# Mutating a minibinder against a pyridoxamine 5'-phosphate oxidase domain protein

The target was the pyridoxamine 5'-phosphate oxidase N-terminal domain-containing protein from Actinomycetota.

Target sequence: MTDSENLDGCTLTENELEELFKKQVEGTFMWVNKDGQPFGVITYYLWSDGSFWFTCAEKRARVSAIRRNGYASFCITSKGTDLGTGKTASFRGPCKIHHDQSVLDWVLPEIARACRPESEEGAQEVFEHINTPNRIVLELTPEYRFDFDSAKMWERSGKRVPPGRYSGNSGGKSI

Starting minibinder: MTKEDAEETIADAQEALEKVLANPGRYMPMLNIAISNLLEDIDAADKKNPVQAESREKLLDTLAEIREKLS

In silico complex, binder last:
Amino acid sequence: MTDSENLDGCTLTENELEELFKKQVEGTFMWVNKDGQPFGVITYYLWSDGSFWFTCAEKRARVSAIRRNGYASFCITSKGTDLGTGKTASFRGPCKIHHDQSVLDWVLPEIARACRPESEEGAQEVFEHINTPNRIVLELTPEYRFDFDSAKMWERSGKRVPPGRYSGNSGGKSI
Amino acid sequence: MTKEDAEETIADAQEALEKVLANPGRYMPMLNIAISNLLEDIDAADKKNPVQAESREKLLDTLAEIREKLS
């Protein structure tokens, strides 16, 4: 009988993680402000070469935070994909700011494609929206990961996955 | 955060909202990014600085406008 803190049977395999990264289009990028307080925003990403890649205008608070402390966090869930609900992966690691055009030239089109994978026209529209002056690229290289699949936890316990539990409606109205 | 930075974030969000109202399926990703930027600016605003406090209220008003027009 496993220790209740041992999640070996409830984590994602490497293939499941890669599938999650490729099927999901957004996640929560998180930083720590100058007062040591965390904040995060939903953003699109690219998973490539062992890193998560993001883009934003240089003026964003997240960029100032990464200049102060080159470390960030990123979280992804399977909700909204055909993988079903209940898969999640949280990461933290060094985060680098890229200003050079060579990085922008390959990352921005790839993020746009990842954002709208079913529509070449839609990907082009995203690209044109983000391809603006003073745009930068963030590269988060994960050094820690926590991942969990609640469906595996339910199967391991011998209980059926409750109907509708993971098709959630948050009920929240504020942003 | 400067007053001008906040005004640019607001303008971008209002443009995204107008596009979504004209074609919801096509432009919703643009609006989602704009909402994230509004939230980020609201959090970053120094409430003790009068200029930034005023900008923060305008950013909040913009979120309220988005909610109202999409409801």

All structures and outcomes here were predicted by computer from a modelled interface, and none was measured.

## Variant 1: Leu39→Phe and Glu54→Ala

The binder mutations Leu39→Phe in helix 2 and Glu54→Ala in helix 3 together came out ahead in the prediction, and this variant became the parent sequence. Binder position 39 only grazed the target's own Phe39, whether it held leucine or phenylalanine. Position 54 made no lasting contact with the target in either form.

Elsewhere, binder Thr9 gained a hydrogen bond to target Lys59, while packing was lost between binder Arg26 and target Glu125, and between binder Glu40 and target Arg62. These shifts did not clearly explain the gain, and neither mutation could be credited alone.

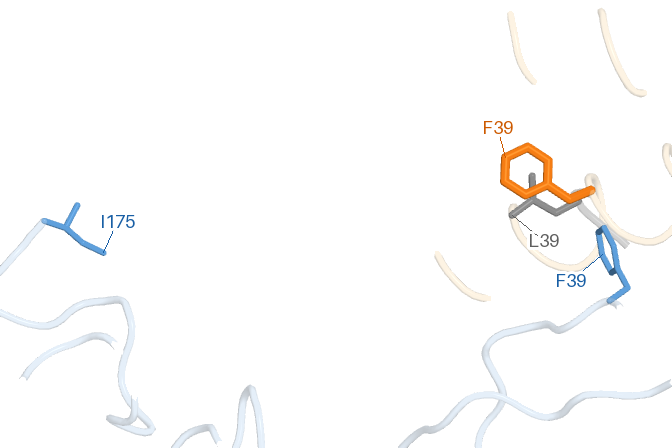
Binder Leu39→Phe with target Phe39 and Ile175, showing the old side chain in gray, the new one in orange and the target residues in blue. Each close-up shows one of several predicted models, with close polar atoms joined by dashes; the text goes by what most predictions agree on, which may be fewer bonds.

## Variant 2: Glu40→Ile

Glu40→Ile, in binder helix 2, was expected to reduce affinity sharply, so the parent sequence stayed. The glutamate had rested against target Trp31, Val41, Arg60 and Ala61. It had also accepted hydrogen bonds from the backbone of target Ala61 and Arg62 and formed a salt bridge with Arg62.

Backbone NH groups beside an arginine make a good site for a carboxylate, and isoleucine can satisfy neither the donors nor the charge. That was the likely cause, although the mutant could not be placed reliably on the target, which left its contacts unknown.

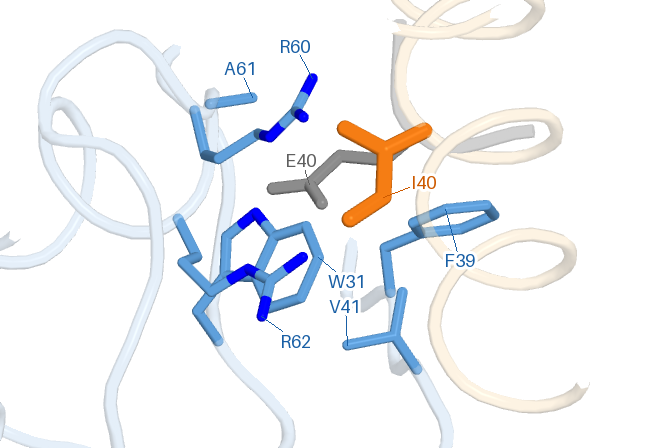
Binder Glu40→Ile with target Trp31, Phe39, Val41, Arg60, Ala61 and Arg62.

## Variant 3: Pro29→Ser and Phe39→Leu

Combining Pro29→Ser with the reversion Phe39→Leu, both in helix 2, left predicted binding about the same, and neither was kept. Binder Pro29 had only brushed target Tyr44, whereas the serine made a hydrogen bond to target Glu26. Binder Ser36 also settled against target Ile42, and position 39 remained at the fringe of target Phe39.

The added contacts thus brought no net benefit. Both mutations may have been nearly neutral, or one may have offset the other.

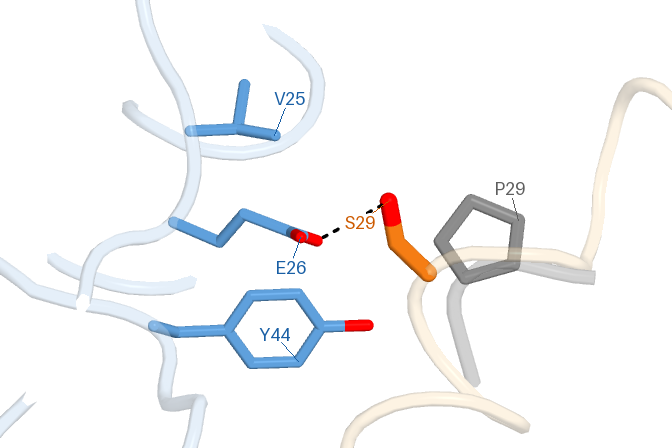
Binder Pro29→Ser with target Val25, Glu26 and Tyr44.

## Variant 4: Glu40→Met

With Glu40→Met, the binder fell far behind the parent sequence in the prediction, and the mutation was dropped. No trustworthy bound structure emerged. Methionine is unbranched and flexible, so it resembles glutamate in shape more than isoleucine does. It cannot, however, replace the salt bridge to target Arg62, and it is a poor partner for the nearby backbone NH groups. This suggested that a similar reach was not enough.

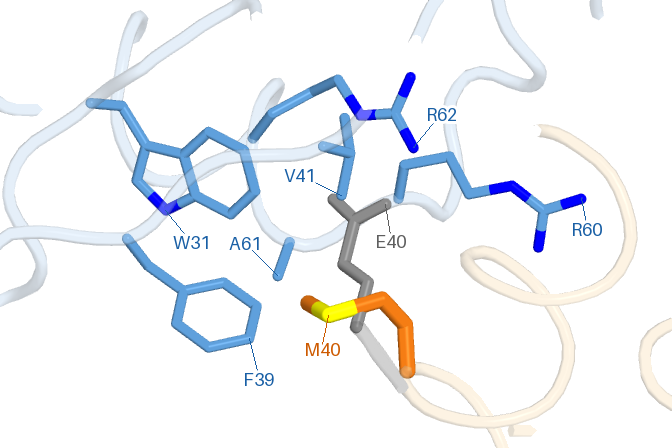
Binder Glu40→Met beside target Trp31, Phe39, Val41, Arg60, Ala61 and Arg62.

## Variant 5: Glu40→Leu

The binder mutation Glu40→Leu was expected to hurt badly and was discarded. Once again, the binder's position on the target was uncertain. Leucine could in principle offer nonpolar surface to target Trp31 and Val41, but it has no way to reproduce glutamate's bonds to Ala61 and Arg62. Taken with isoleucine and methionine, it pointed to those polar interactions as the important part of this site.

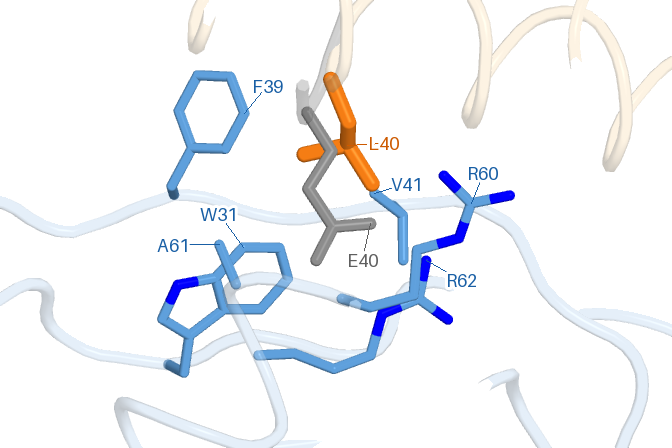
Binder Glu40→Leu shown with target Trp31, Phe39, Val41, Arg60, Ala61 and Arg62.

## Variant 6: Phe39→Leu and Lys48→Ser

Phe39→Leu in helix 2, paired with Lys48→Ser in the following loop, came out behind in the prediction, and the parent sequence was retained. Binder residue 39 made only glancing contact with target Phe39 before and after, and residue 48 had no stable partner on the target.

Binder Pro29 actually gained packing and a backbone hydrogen bond with target Tyr44. The contacts therefore did not account for the decline, and this comparison could not assign it to either mutation.

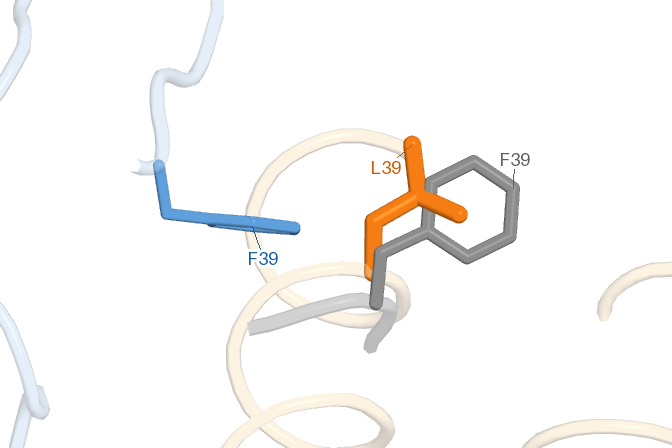
Binder Phe39→Leu with the target's Phe39.

## Variant 7: Glu7→Asp and Ala22→Lys

In helix 1, Glu7→Asp and Ala22→Lys made no appreciable difference to predicted affinity and were not carried forward. Neither binder position engaged the target steadily, with the old side chains or the new. Shortening an acid and adding a positive charge were probably tolerated because both lay outside the binding surface.

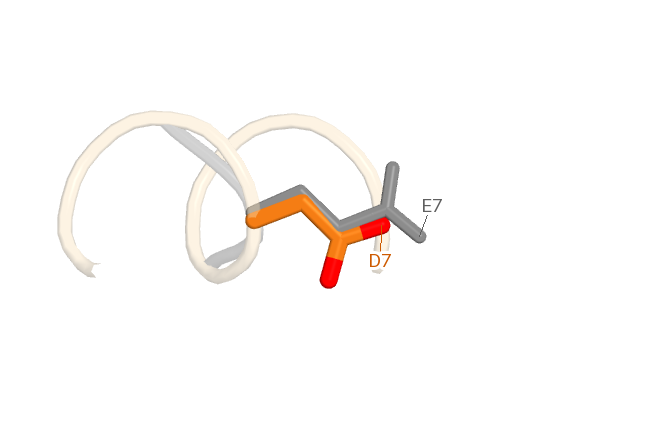
Binder Glu7→Asp, with no target residue near enough to be drawn.

## Variant 8: Glu40→Gln and Ala44→His

A large loss of affinity was predicted for the helix 2 pair Glu40→Gln and Ala44→His, which was rejected. In the parent sequence, Glu40 had bonded to target Ala61 and Arg62, and Ala44 had just reached Ala61. The variant gave no dependable bound arrangement to compare.

Glutamine keeps glutamate's size and can form hydrogen bonds, but it lacks the charge, so the result fitted a need for a carboxylate. It did not prove that need, because the bulkier histidine might also have crowded target Ala61.

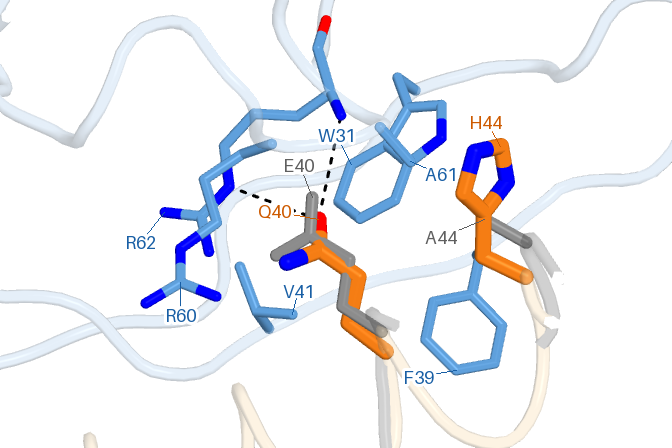
Binder Glu40→Gln and Ala44→His with target Trp31, Phe39, Val41, Arg60, Ala61 and Arg62.

## Variant 9: Ala16→Leu and Pro29→Ser

Ala16→Leu in helix 1 and Pro29→Ser in helix 2 were jointly expected to enhance affinity, and both entered the parent sequence. Binder Ala16 had made no consistent contact, but the longer leucine lay against target His129. Where Pro29 had only skimmed target Tyr44, Ser29 formed hydrogen bonds with target Glu26 and Tyr44. The backbone of neighbouring binder Met30 also gained a hydrogen bond to Tyr44.

Each mutation had a plausible role, since leucine can cover part of a histidine ring and serine supplies a hydroxyl that proline lacks. Neither was tested alone, so their shares of the gain remained unknown.

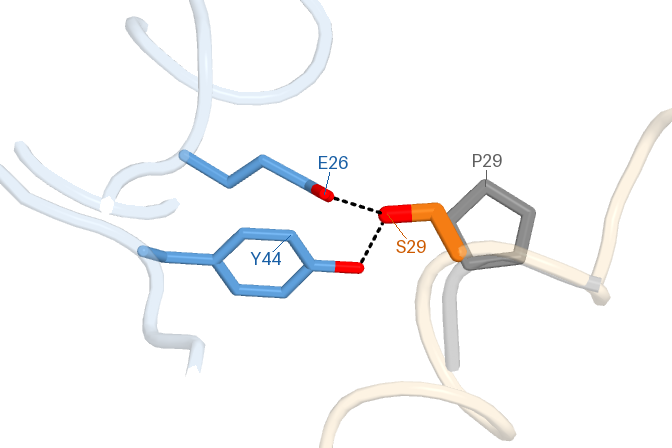
Binder Pro29→Ser with target Glu26 and Tyr44.

## Variant 10: Asn37→Trp

Asn37→Trp, in helix 2, was expected to reduce affinity and was not adopted. Binder Asn37 had leaned on target Arg60 and made a hydrogen bond to Arg62. Tryptophan spread across target Val41, Cys56, Arg60 and Arg62, bonded to the backbone of Ile42, and used its own backbone to bond with Arg60. Binder Glu40 also gained a salt bridge to target Arg60.

However, the hydrogen bond from position 37 to target Arg62 disappeared, as did those from binder Ser29 and Met30 to target Tyr44. The large ring may have shifted helix 2, costing more along the helix than it gained locally.

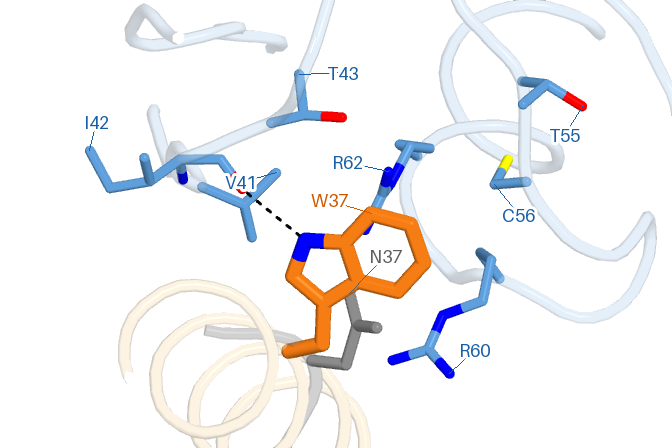
Binder Asn37→Trp with target Val41, Ile42, Thr43, Thr55, Cys56, Arg60 and Arg62.

## Variant 11: Tyr27→Lys

The helix 2 mutation Tyr27→Lys came out behind in the prediction, so tyrosine stayed. Binder Tyr27 had both lain against target Glu125 and made a hydrogen bond to it. Lysine replaced these interactions with a salt bridge. Meanwhile, binder Met30 gained packing against target Tyr44, and Ser29 lost its hydrogen bond to target Glu26.

Pairing opposite charges is not automatically an improvement. A flexible lysine gives up freedom and hydration to form a salt bridge, and here that may have been worth less than the tyrosine's ring and hydroxyl.

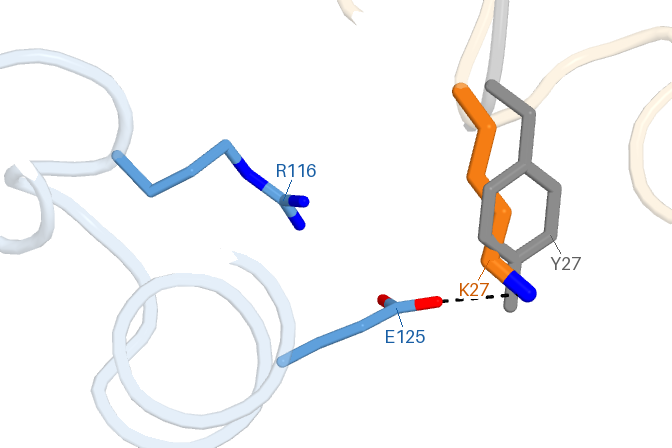
Binder Tyr27→Lys with target Arg116 and Glu125.

## Variant 12: Asn37→His

Introducing Asn37→His was expected to hurt, and the parent sequence kept its asparagine. Histidine still rested on target Arg60 but made no hydrogen bond to Arg62. Binder Ser29 also lost its bond to target Glu26, Ser36 its bond to the backbone of target Ile42, and Glu40 its packing against target Val41.

Both aromatic replacements at position 37 thus gave up the Arg62 hydrogen bond and disturbed other helix 2 contacts. The compact amide probably suited this spot in both size and bonding geometry.

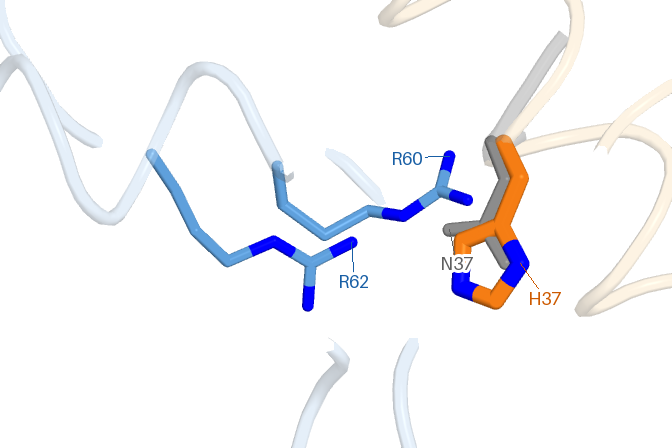
Binder Asn37→His with target Arg60 and Arg62.

## Variant 13: Glu8→Asp and Leu16→Glu

Glu8→Asp and Leu16→Glu, both in helix 1, put the variant far behind in the prediction, and neither was retained. Binder Glu8 had formed a salt bridge with target Lys59, which the shorter aspartate hardly reached. Glu16 stayed against target His129 and added a hydrogen bond to it, but binder Asp12 lost its own bond to that histidine. The bond from binder Ser29 to target Tyr44 went too.

The lost salt bridge could have been responsible, as could repulsion between Asp12 and Glu16, a helical turn apart. The paired mutations left that unresolved.

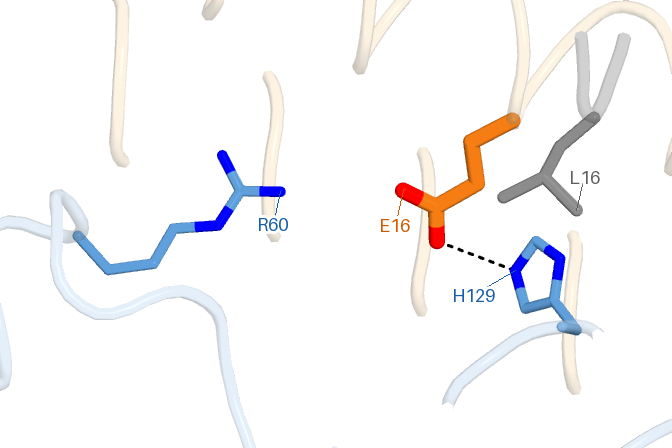
Binder Leu16→Glu with target Arg60 and His129, with the old binder superimposed on the new pose.

## Variant 14: Lys48→Ser

On its own, the loop mutation Lys48→Ser was expected to help, and it joined the parent sequence. Neither lysine nor serine made a persistent contact with the target, so the contacts offered no explanation.

The result hinted that Phe39→Leu had been the costly part of variant 6. That reading was tentative, because the parent sequence had since changed at positions 16 and 29.

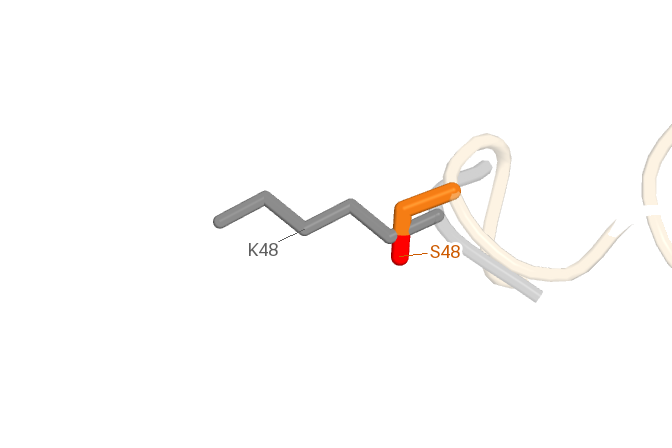
Binder Lys48→Ser, with no target residue close enough to appear.

## Variant 15: Arg56→Val

Arg56→Val, in helix 3, came out roughly level with the parent sequence in the prediction and was not kept. Neither side chain interacted steadily with the target, which probably explained why so marked a change in charge and shape mattered little.

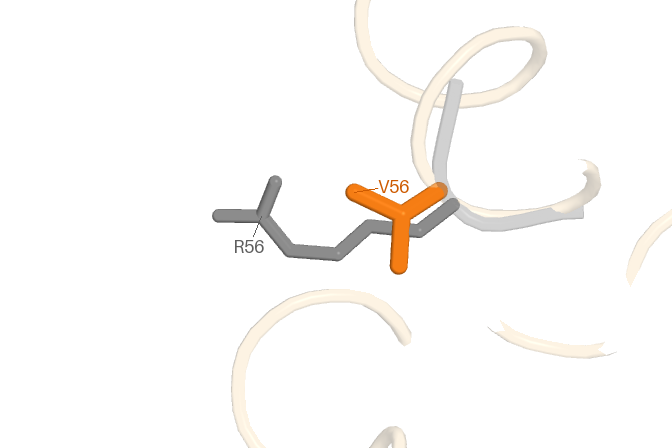
Binder Arg56→Val, with no target residue within drawing range.

## The resulting design

Variant 14 was the best overall, carrying Ala16→Leu, Pro29→Ser, Leu39→Phe, Lys48→Ser and Glu54→Ala. It came out far ahead of the starting minibinder in the prediction, and its interface was modelled with confidence.

Final sequence: MTKEDAEETIADAQELLEKVLANPGRYMSMLNIAISNLFEDIDAADKSNPVQAASREKLLDTLAEIREKLS

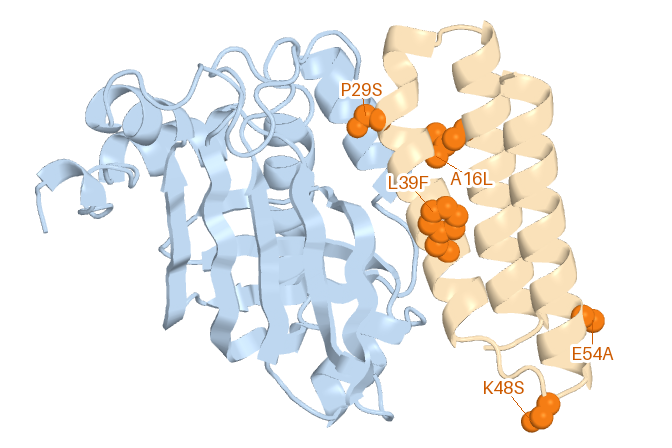
The whole final complex, with the target in pale blue, the binder in pale orange and the side chains that differ from the start as orange spheres.

## What the predictions favored

The clearest preference was for glutamate at binder position 40, bonded to the backbone of target Ala61 and Arg62 and paired with Arg62's charge. Polar and acidic binder residues met the rest of this basic patch: Asn37 bonded to Arg62, Asp41 paired with Arg60, Thr9 bonded to Lys59 and Arg60, and Asp5 and Glu8 engaged Lys59.

Along helix 2, the favored design placed hydrophobic Ile33 against target Ile42, Thr43 and Tyr44, small Ser36 against Val41, and Asp43 against Phe39. Binder Ser29 and the Met30 backbone bonded to target Tyr44, while Arg26 and Tyr27 held target Glu125. Target His129 was met by nonpolar Leu16 and Met30 and a hydrogen bond from Asp12. Leu16 and Ser29 were favored as a pair, as were binder Phe39 and Ala54, while Ser48 was favored without any steady target contact.

The predictions argued most strongly against hydrophobic replacements for binder Glu40, against Gln40 combined with His44, and against Asp8 combined with Glu16. They also disfavored tryptophan or histidine at position 37 and lysine at position 27, even where the new side chain added interactions of its own.